# Designing a minibinder against a Methylobacterium DUF4232 protein

A site built mostly from loops poses an awkward chemical problem. Exposed backbone and polar side chains need hydrogen-bond partners, while the aromatic rings among them offer surfaces to bury. The target here, a DUF4232 domain-containing protein from Methylobacterium, presents such a mixture. Every structure and every conclusion about binding below comes from computational prediction, not from measurement.

Target sequence, possibly one domain of the protein: MRRIRTSRPAAAFLAAGLIVTCATPTRADAALVLRETRLHTPPDSHEPQRAMVNLRNTGPDLATNVTVLCTFTGAGGAVLDTQQASVPEVVGLADVQAETIYYGWPRASGATCRLAEPH

Starting binder, a helical chain of 93 residues: QQQRRRRQRRMQRRTFRFLRRYGSRRVIRRFIRELREVARDNEHVQHNLSKLERRRGGYTDEDIEQLAEFIGSNEKYQRFFRRFVRRFLRRRQ

In silico complex, binder last:
Amino acid sequence: MRRIRTSRPAAAFLAAGLIVTCATPTRADAALVLRETRLHTPPDSHEPQRAMVNLRNTGPDLATNVTVLCTFTGAGGAVLDTQQASVPEVVGLADVQAETIYYGWPRASGATCRLAEPH
Amino acid sequence: QQQRRRRQRRMQRRTFRFLRRYGSRRVIRRFIRELREVARDNEHVQHNLSKLERRRGGYTDEDIEQLAEFIGSNEKYQRFFRRFVRRFLRRRQ
Repeated sequence: MRRIRTSRPAAAFLAAGLIVTCATPTRADAALVLRETRLHTPPDSHEPQRAMVNLRNTGPDLATNVTVLCTFTGAGGAVLDTQQASVPEVVGLADVQAETIYYGWPRASGATCRLAEPH
Repeated sequence: QQQRRRRQRRMQRRTFRFLRRYGSRRVIRRFIRELREVARDNEHVQHNLSKLERRRGGYTDEDIEQLAEFIGSNEKYQRFFRRFVRRFLRRRQ
């Protein structure tokens, strides 16, 4: 107990981290929220359907290596395909749109999306 | 707009009937190969045609419907279909 140790430099120092101002890399676990998923169906079948997703980073830190997984379903809810999209960065407090493309046939009746766990 | 959609559905039905009636495995594979060249600028159509071209065995009614939908959806593909049919029928005479 003697003391803290500190005297030094305590100086201050602790500098260490306390006053170090370099930009710290943000963690991939930032507070991401998946807000809205919309299935876009083009009128002409030579164009693919897309699941469009809005992401919001509700925290101040940069999110990296974000993966969105979308499941495309047919009539009656049967799973037709699963697709993913990578979003490399989502700046703190920003909204970003991502999309996945359904290449299959027949056309999907719906799409649901979620954020994947990082590997 | 509505008139365009009616023409598309009509062409789709014509394509389906032709391929179902005359489309041996060899005829359908050639149709796919030639359509890929016409649609080389369309990634979605290319992706699906590549899957059909690699298929082993015969083509189902579902496969034929997929091709017919692509043909109906685009005027360039409709023109290709009419050329293919004309050439096919000429060789049978």

The site comprises two stretches of the target, Pro43 to Pro48 and Tyr102 to Arg107, all loop except for Tyr102 in a strand. Each design applies swaps to the best binder so far, called the incumbent. The starting binder is the first incumbent, and the model cannot place it on the target with confidence.

## Design 1: E65L/F70A

The pair E65L/F70A scores below the starting binder. It removes a charge and an aromatic ring from binder helix 4. Neither sequence has a reliable placement, so contacts cannot explain the difference.

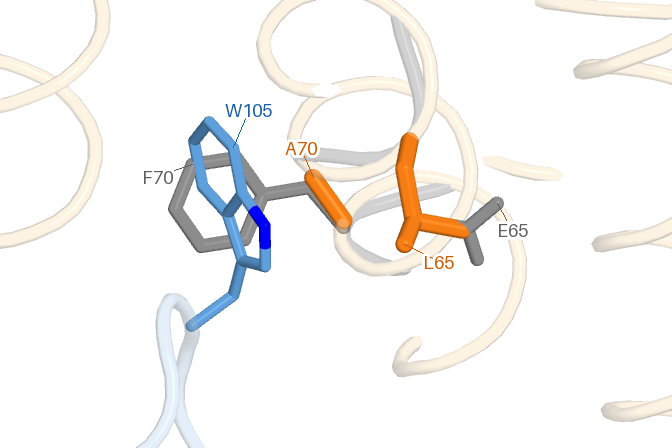
F70A and E65L near target Trp105, with the old binder laid onto the new pose; old side chains are gray, new ones orange and target residues blue. Dashes in these pictures mark polar contacts in a single prediction; some don't hold up in repeat predictions, and the text doesn't count them.

## Design 2: N48M/F70H

N48M/F70H is expected to hurt. Binder helix 3 trades an amide for a greasy chain, and helix 4 takes a more polar ring. The binding mode remains unresolved.

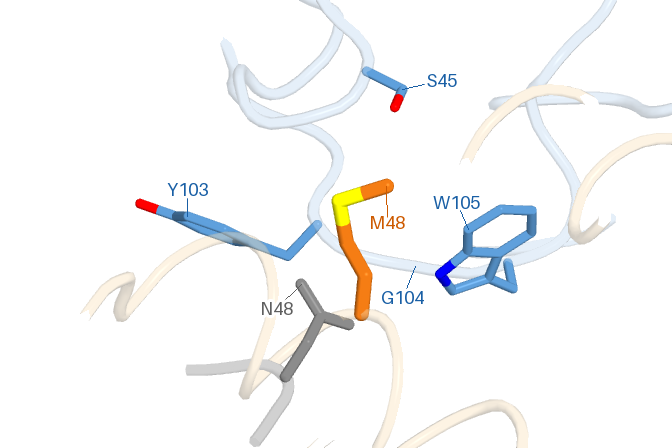
N48M beside target Ser45, Tyr103, Gly104 and Trp105.

## Design 3: N48L/Q66Y/E69Q/F70N

With N48L/Q66Y/E69Q/F70N, the binder is less likely to bind, by the model. Again there is no dependable pose to interpret. All three designs so far remove the binder's Phe70, though never alone, and none is kept.

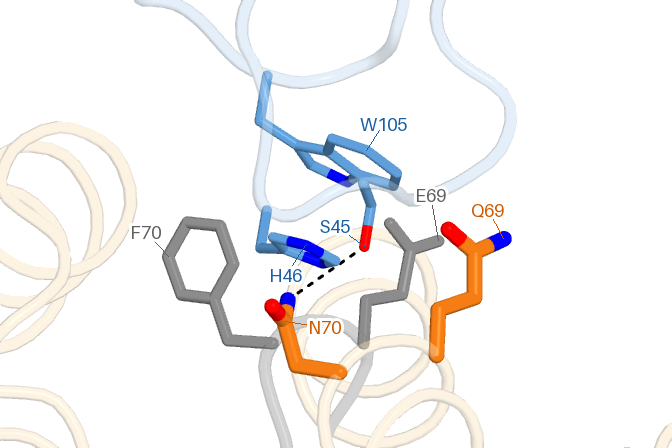
E69Q and F70N with target Ser45, His46 and Trp105.

## Design 4: E62Q/Q66M

E62Q/Q66M scores above the starting binder and becomes the incumbent. A confident pose now emerges, in which Met66 of binder helix 4 rests against target Trp105 and binder Gln62 grazes the same residue. Methionine's flexible, nonpolar chain suits a broad indole ring, which may explain the gain, but the loss of charge at position 62 could also contribute.

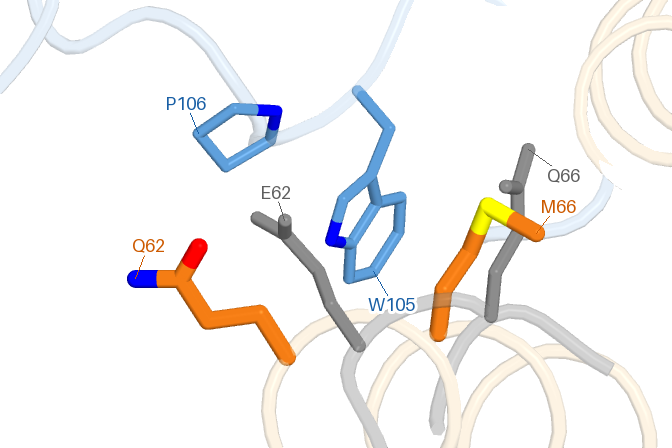
Q66M and E62Q near target Trp105 and Pro106.

## Design 5: L35F/H47Y/Q62E/S73G

The set L35F/H47Y/Q62E/S73G is expected to hurt, and the pose becomes uncertain. In the incumbent, Leu35 makes no consistent contact, His47 lies against target Tyr103, and Gln62 brushes target Trp105. Binder Ser73 does more: it packs against target Asp44 and His46 and forms three kinds of hydrogen bond with the latter, involving side chains and backbone. Losing its hydroxyl is a plausible cause, among four changes.

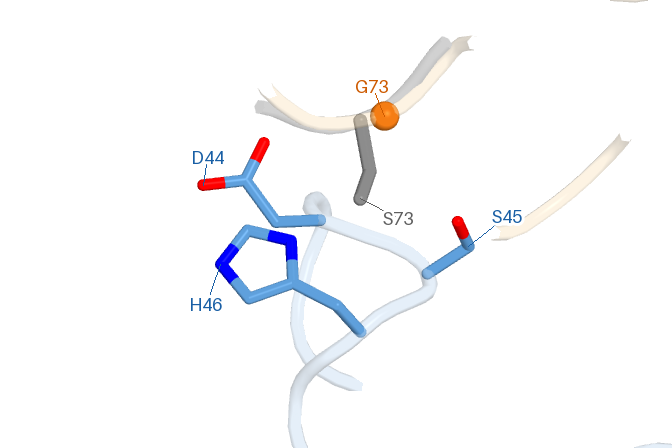
S73G beside target Asp44, Ser45 and His46.

## Design 6: S73G/Y77F

S73G/Y77F scores far below the incumbent, with no reliable pose. Each swap removes a hydroxyl from a binder residue that touches target His46, Ser73 in helix 4 and Tyr77 in helix 5. Glycine also tends to weaken helices. The recurrence of S73G strengthens the suspicion that the serine matters, without isolating it.

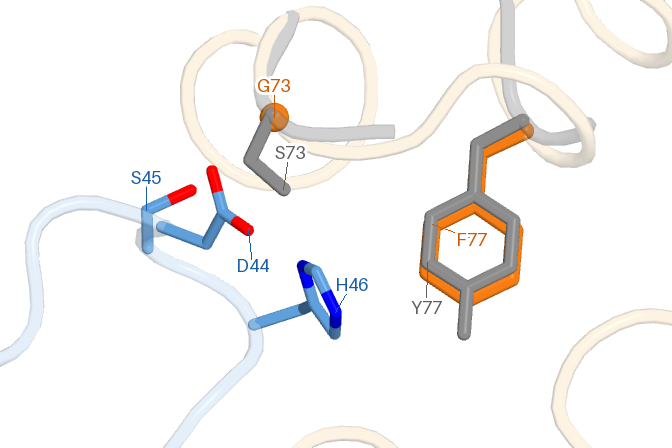
S73G and Y77F around target Asp44, Ser45 and His46.

## Design 7: N48L/F70W

The model finds N48L/F70W much less likely to bind and cannot place it. The incumbent's Asn48 hydrogen-bonds to the backbone of target Tyr103 and touches Gly104, and a leucine side chain cannot supply that bond. Binder Phe70 fits against target Ser45, His46 and Trp105, where tryptophan may be too large.

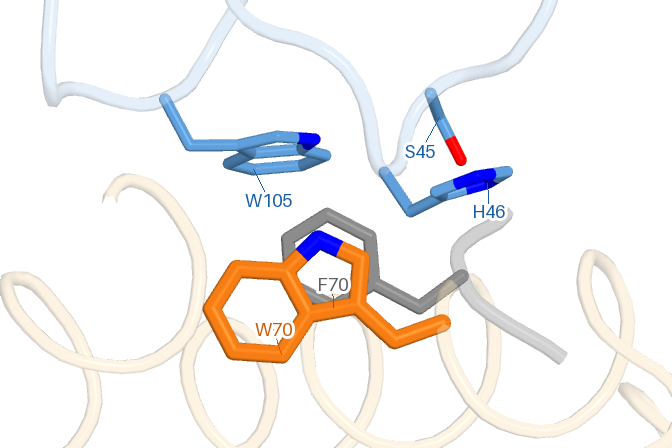
F70W with target Ser45, His46 and Trp105.

## Design 8: E69T/Y77L

E69T/Y77L is expected to hurt considerably, and the binding mode dissolves. Binder Glu69 had lain against target Trp105 and bonded through its own backbone to target Ser45. Threonine keeps that backbone but is shorter and less suited to a helix. Leucine at binder position 77 also removes the ring that met target His46, so either swap could be responsible.

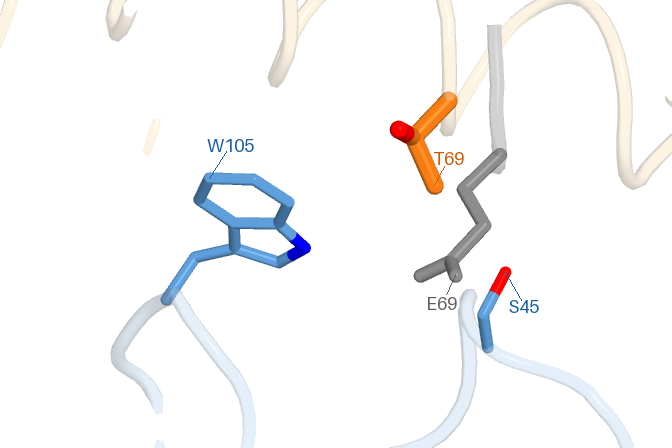
E69T near target Ser45 and Trp105.

## Design 9: V45K/H47L/M66W/N74V

Combining V45K/H47L/M66W/N74V gives a design that scores far below the incumbent and has no settled placement. Four contacting binder residues change at once: Val45 and Asn74 against target His46, His47 against target Tyr103, and Met66 against target Trp105. Added charge, lost polarity and extra bulk cannot be told apart here.

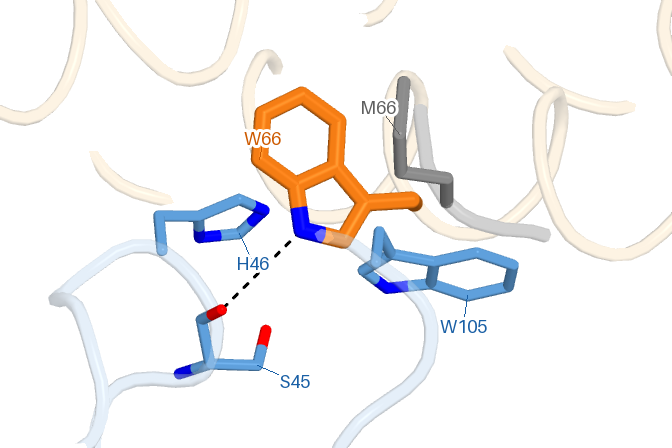
M66W with target Ser45, His46 and Trp105.

## Design 10: R5Y/E43R/E65I/M66L

R5Y/E43R/E65I/M66L makes binding much less likely, by the model, and leaves no trustworthy pose. In the incumbent, Arg5 only skims target Pro43 and Asp44, and Glu65 has no consistent partner. The other two swaps look riskier. One reverses a charge that sat against target Tyr103, and the other puts a shorter, branched chain where methionine met target Trp105.

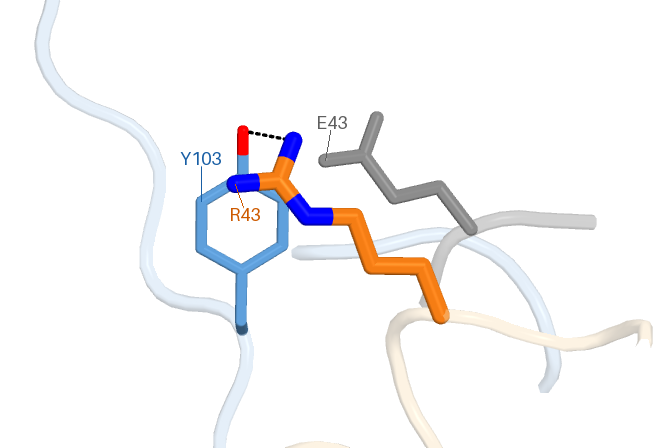
E43R beside target Tyr103.

## Design 11: E37R/H44F

E37R/H44F is expected to help greatly, and both swaps are carried forward. Binder position 37, in helix 2, makes no lasting contact before or after. In helix 3, binder His44 had hydrogen-bonded to the backbone of target Ser45 and Tyr103 while packing against His46, Glu47, Pro48 and Tyr103. Phenylalanine gives up the bonds, keeps all four packing partners and adds target Trp105.

Binder Glu43 also loses touch with target Tyr103, and binder Phe70 with target His46. The gain despite these losses suggests that a nonpolar ring spanning both target loops is valuable, although E37R may contribute indirectly.

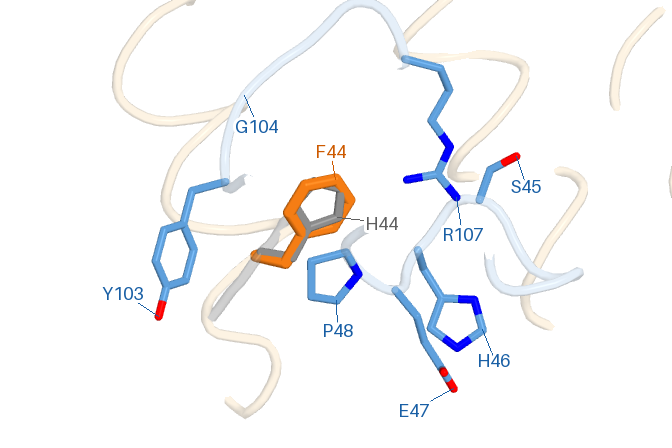
H44F among target Ser45, His46, Glu47, Pro48, Tyr103, Gly104 and Arg107.

## Design 12: V45L/F70Y

V45L/F70Y scores below the new incumbent. Binder Leu45 meets target His46 as valine did. Binder Tyr70, however, makes only glancing contact with target Ser45, His46 and Trp105, whereas phenylalanine sat firmly against Ser45 and Trp105.

Nearby, binder Phe44 loses target Trp105 and binder Glu65 gains it. Binder Glu69 now packs against target Ser45 and hydrogen-bonds to Trp105, the reverse of its earlier roles. The added hydroxyl may be disturbing a close fit.

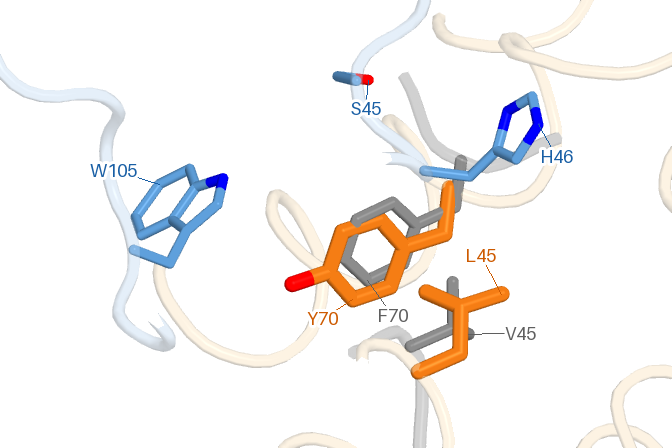
F70Y and V45L with target Ser45, His46 and Trp105.

## Design 13: F44L/Q62L

By the model, F44L/Q62L is less likely to bind. Binder Leu44 retains target His46, Pro48 and Tyr103 but misses Glu47 and Trp105, and binder position 62 loses its faint contact with target Pro106. Binder Glu43 regains target Tyr103, without making up the deficit. Leucine appears to cover less of the site than the flat ring does.

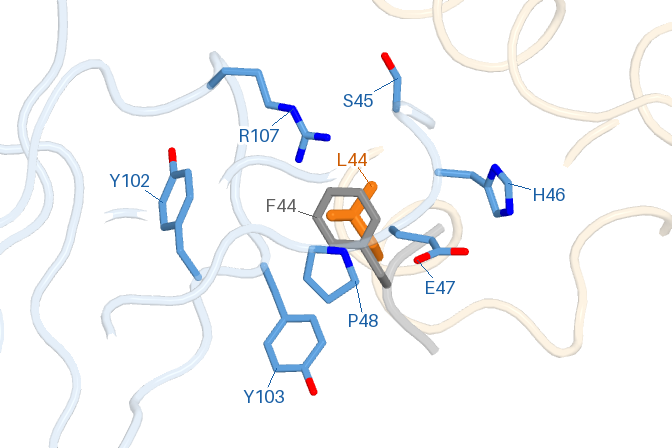
F44L among target Ser45, His46, Glu47, Pro48, Tyr102, Tyr103 and Arg107.

## Design 14: R4K/F44W/E69Q/S73V

R4K/F44W/E69Q/S73V is expected to hurt badly, and no confident pose survives. Two swaps are conservative, altering binder Arg4, which forms a salt bridge with target Asp44, and binder Glu69, which hydrogen-bonds to target Ser45. The others enlarge the ring at binder position 44 and remove the serine hydroxyl that served target His46. These two seem the likelier causes.

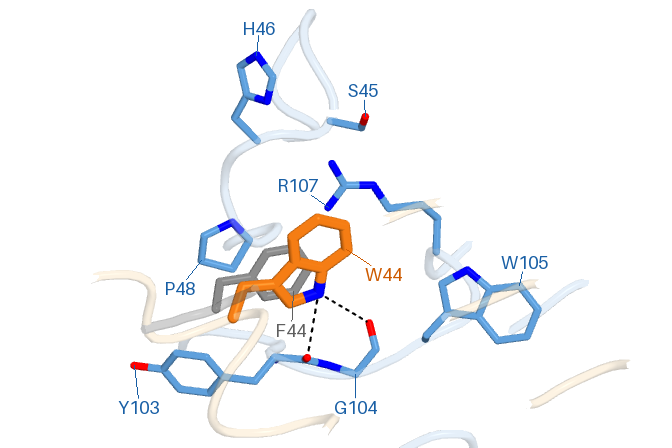
F44W with target Ser45, His46, Pro48, Tyr103, Gly104, Trp105 and Arg107.

## Design 15: R4L/N48H

The pair R4L/N48H scores far below the incumbent and cannot be placed reliably. Leucine in binder helix 1 cannot form the salt bridge with target Asp44. Histidine can make hydrogen bonds, but its ring may not fit where binder Asn48 met target Gly104 and the Tyr103 backbone.

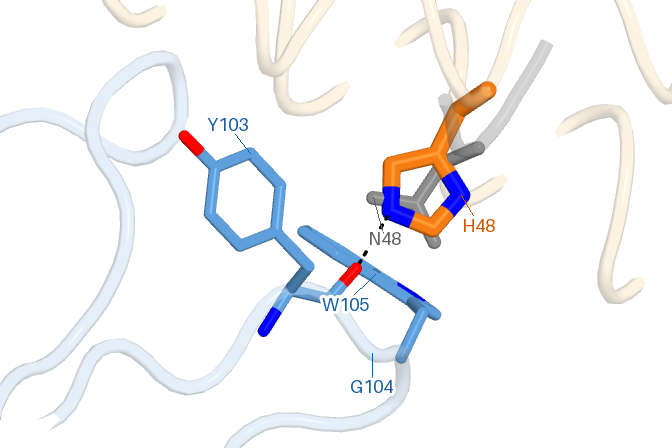
N48H beside target Tyr103, Gly104 and Trp105.

## Design 16: Q12R/F16Y/I32V/H47Y

Q12R/F16Y/I32V/H47Y is more likely to bind, by the model, and becomes the incumbent. The first three swaps, in binder helices 1 and 2, have no persistent target contact. Binder Tyr47 lies against target Tyr103 as histidine did, perhaps offering a broader aromatic face. Binder Gln62 now packs against target Pro106, and binder Glu69 against target Ser45. No single swap can be credited, but H47Y, also present in design 5, is evidently tolerated in this setting.

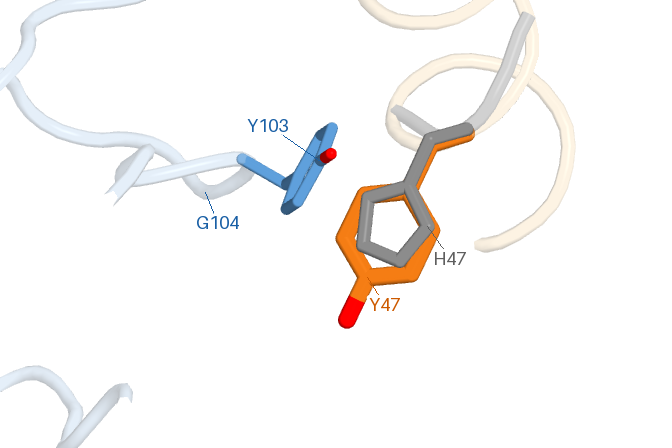
H47Y near target Tyr103 and Gly104.

## Design 17: R56E/F88V

R56E/F88V scores about level with the incumbent, which stays. Neither binder position, 56 in a loop or 88 in helix 5, touches the target consistently. That probably explains why a charge reversal and a lost ring make so little difference.

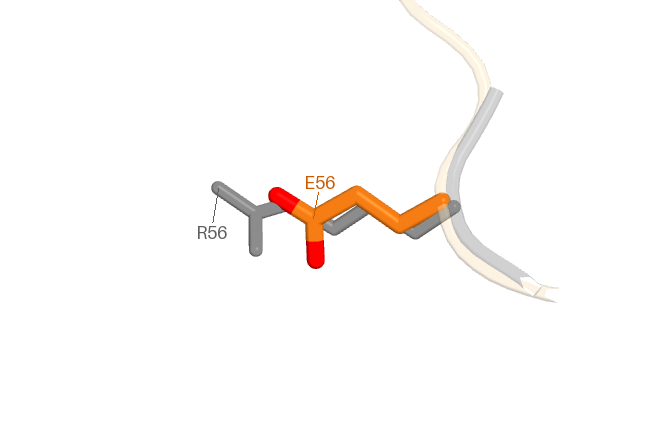
R56E, with no target residue close enough to be drawn.

## Design 18: F44L/M66A

F44L/M66A is expected to hurt severely, leaving the pose undefined. Both swaps shrink binder side chains that touch target Trp105. F44L retained a pose in design 13, so the larger loss suggests that Met66 supplies important packing, although the accompanying sequence also differs.

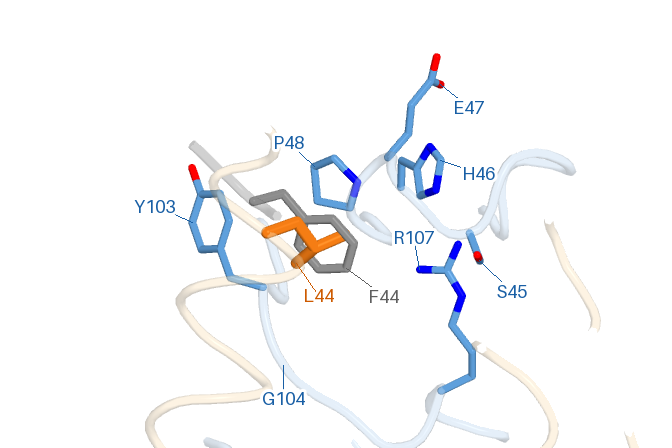
F44L with target Ser45, His46, Glu47, Pro48, Tyr103, Gly104 and Arg107.

## Design 19: V32I/F44Y/Q62E/E75P

V32I/F44Y/Q62E/E75P scores below the incumbent. Binder Tyr44 gains hydrogen bonds to target Arg107 and the Gly104 backbone and keeps four packing partners, but loses target Trp105. Binder Tyr77 also parts from target His46, while binder Glu62 still touches target Pro106. Binder positions 32 and 75 make no regular contact, though proline could distort helix 5. The extra hydrogen bonds do not offset the combined changes.

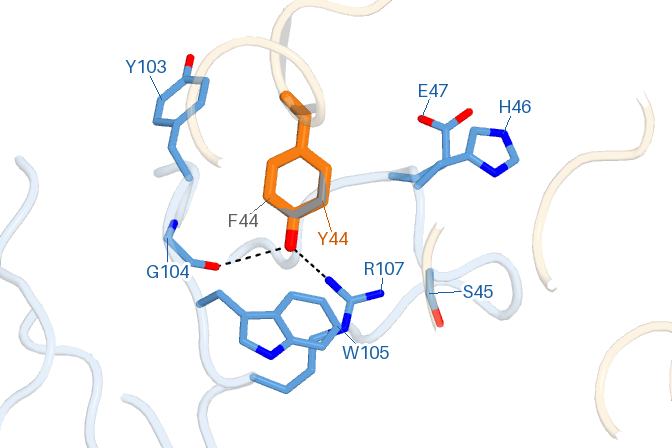
F44Y among target Ser45, His46, Glu47, Tyr103, Gly104, Trp105 and Arg107.

## The best design and what the target favors

Design 16 is the best overall. It carries Q12R/F16Y/I32V/E37R/H44F/H47Y/E62Q/Q66M, has a confidently predicted interface and scores far above the starting binder.

Final sequence: QQQRRRRQRRMRRRTYRFLRRYGSRRVIRRFVRELRRVARDNEFVQYNLSKLERRRGGYTDQDIEMLAEFIGSNEKYQRFFRRFVRRFLRRRQ

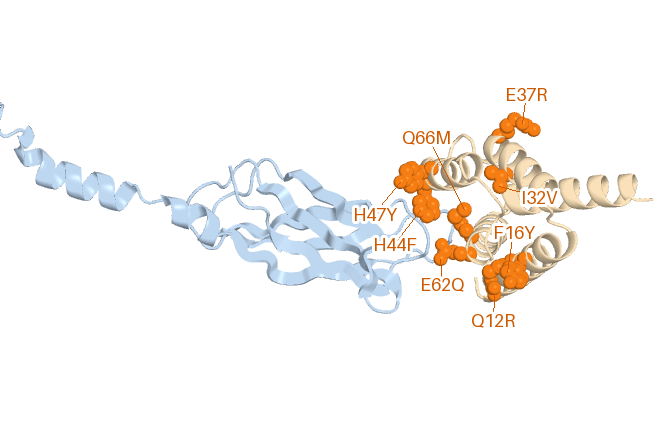
The final complex, with the target pale blue, the binder pale orange and side chains that differ from the start as orange spheres.

The predictions favor nonpolar packing around target Trp105, supplied by binder Phe44, Met66 and Phe70, with help from Glu69. Phenylalanine at position 44 reaches both target loops, whereas histidine, leucine and tyrosine all miss Trp105, and the design with tryptophan has no reliable pose. Alongside, binder Tyr47 offers a ring to target Tyr103, and binder Gln62 meets target Pro106.

The favored polar contacts are compact. Binder Ser73 hydrogen-bonds to target His46, which is surrounded by binder Asn42, Val45, Asn74 and Tyr77. Binder Asn48 bonds to the backbone of target Tyr103 and Trp105, and binder Glu69 to target Ser45. Target Asp44 takes a salt bridge from binder Arg4 and a hydrogen bond from binder Gln8.

Because swaps always come in groups, these preferences are inferences. On that evidence, the predictions disfavor removing the binder's Ser73 hydroxyl, Asn48 amide or Arg4 side chain, replacing Met66 or Phe70, and giving up the packing of Phe44 for extra hydrogen bonds.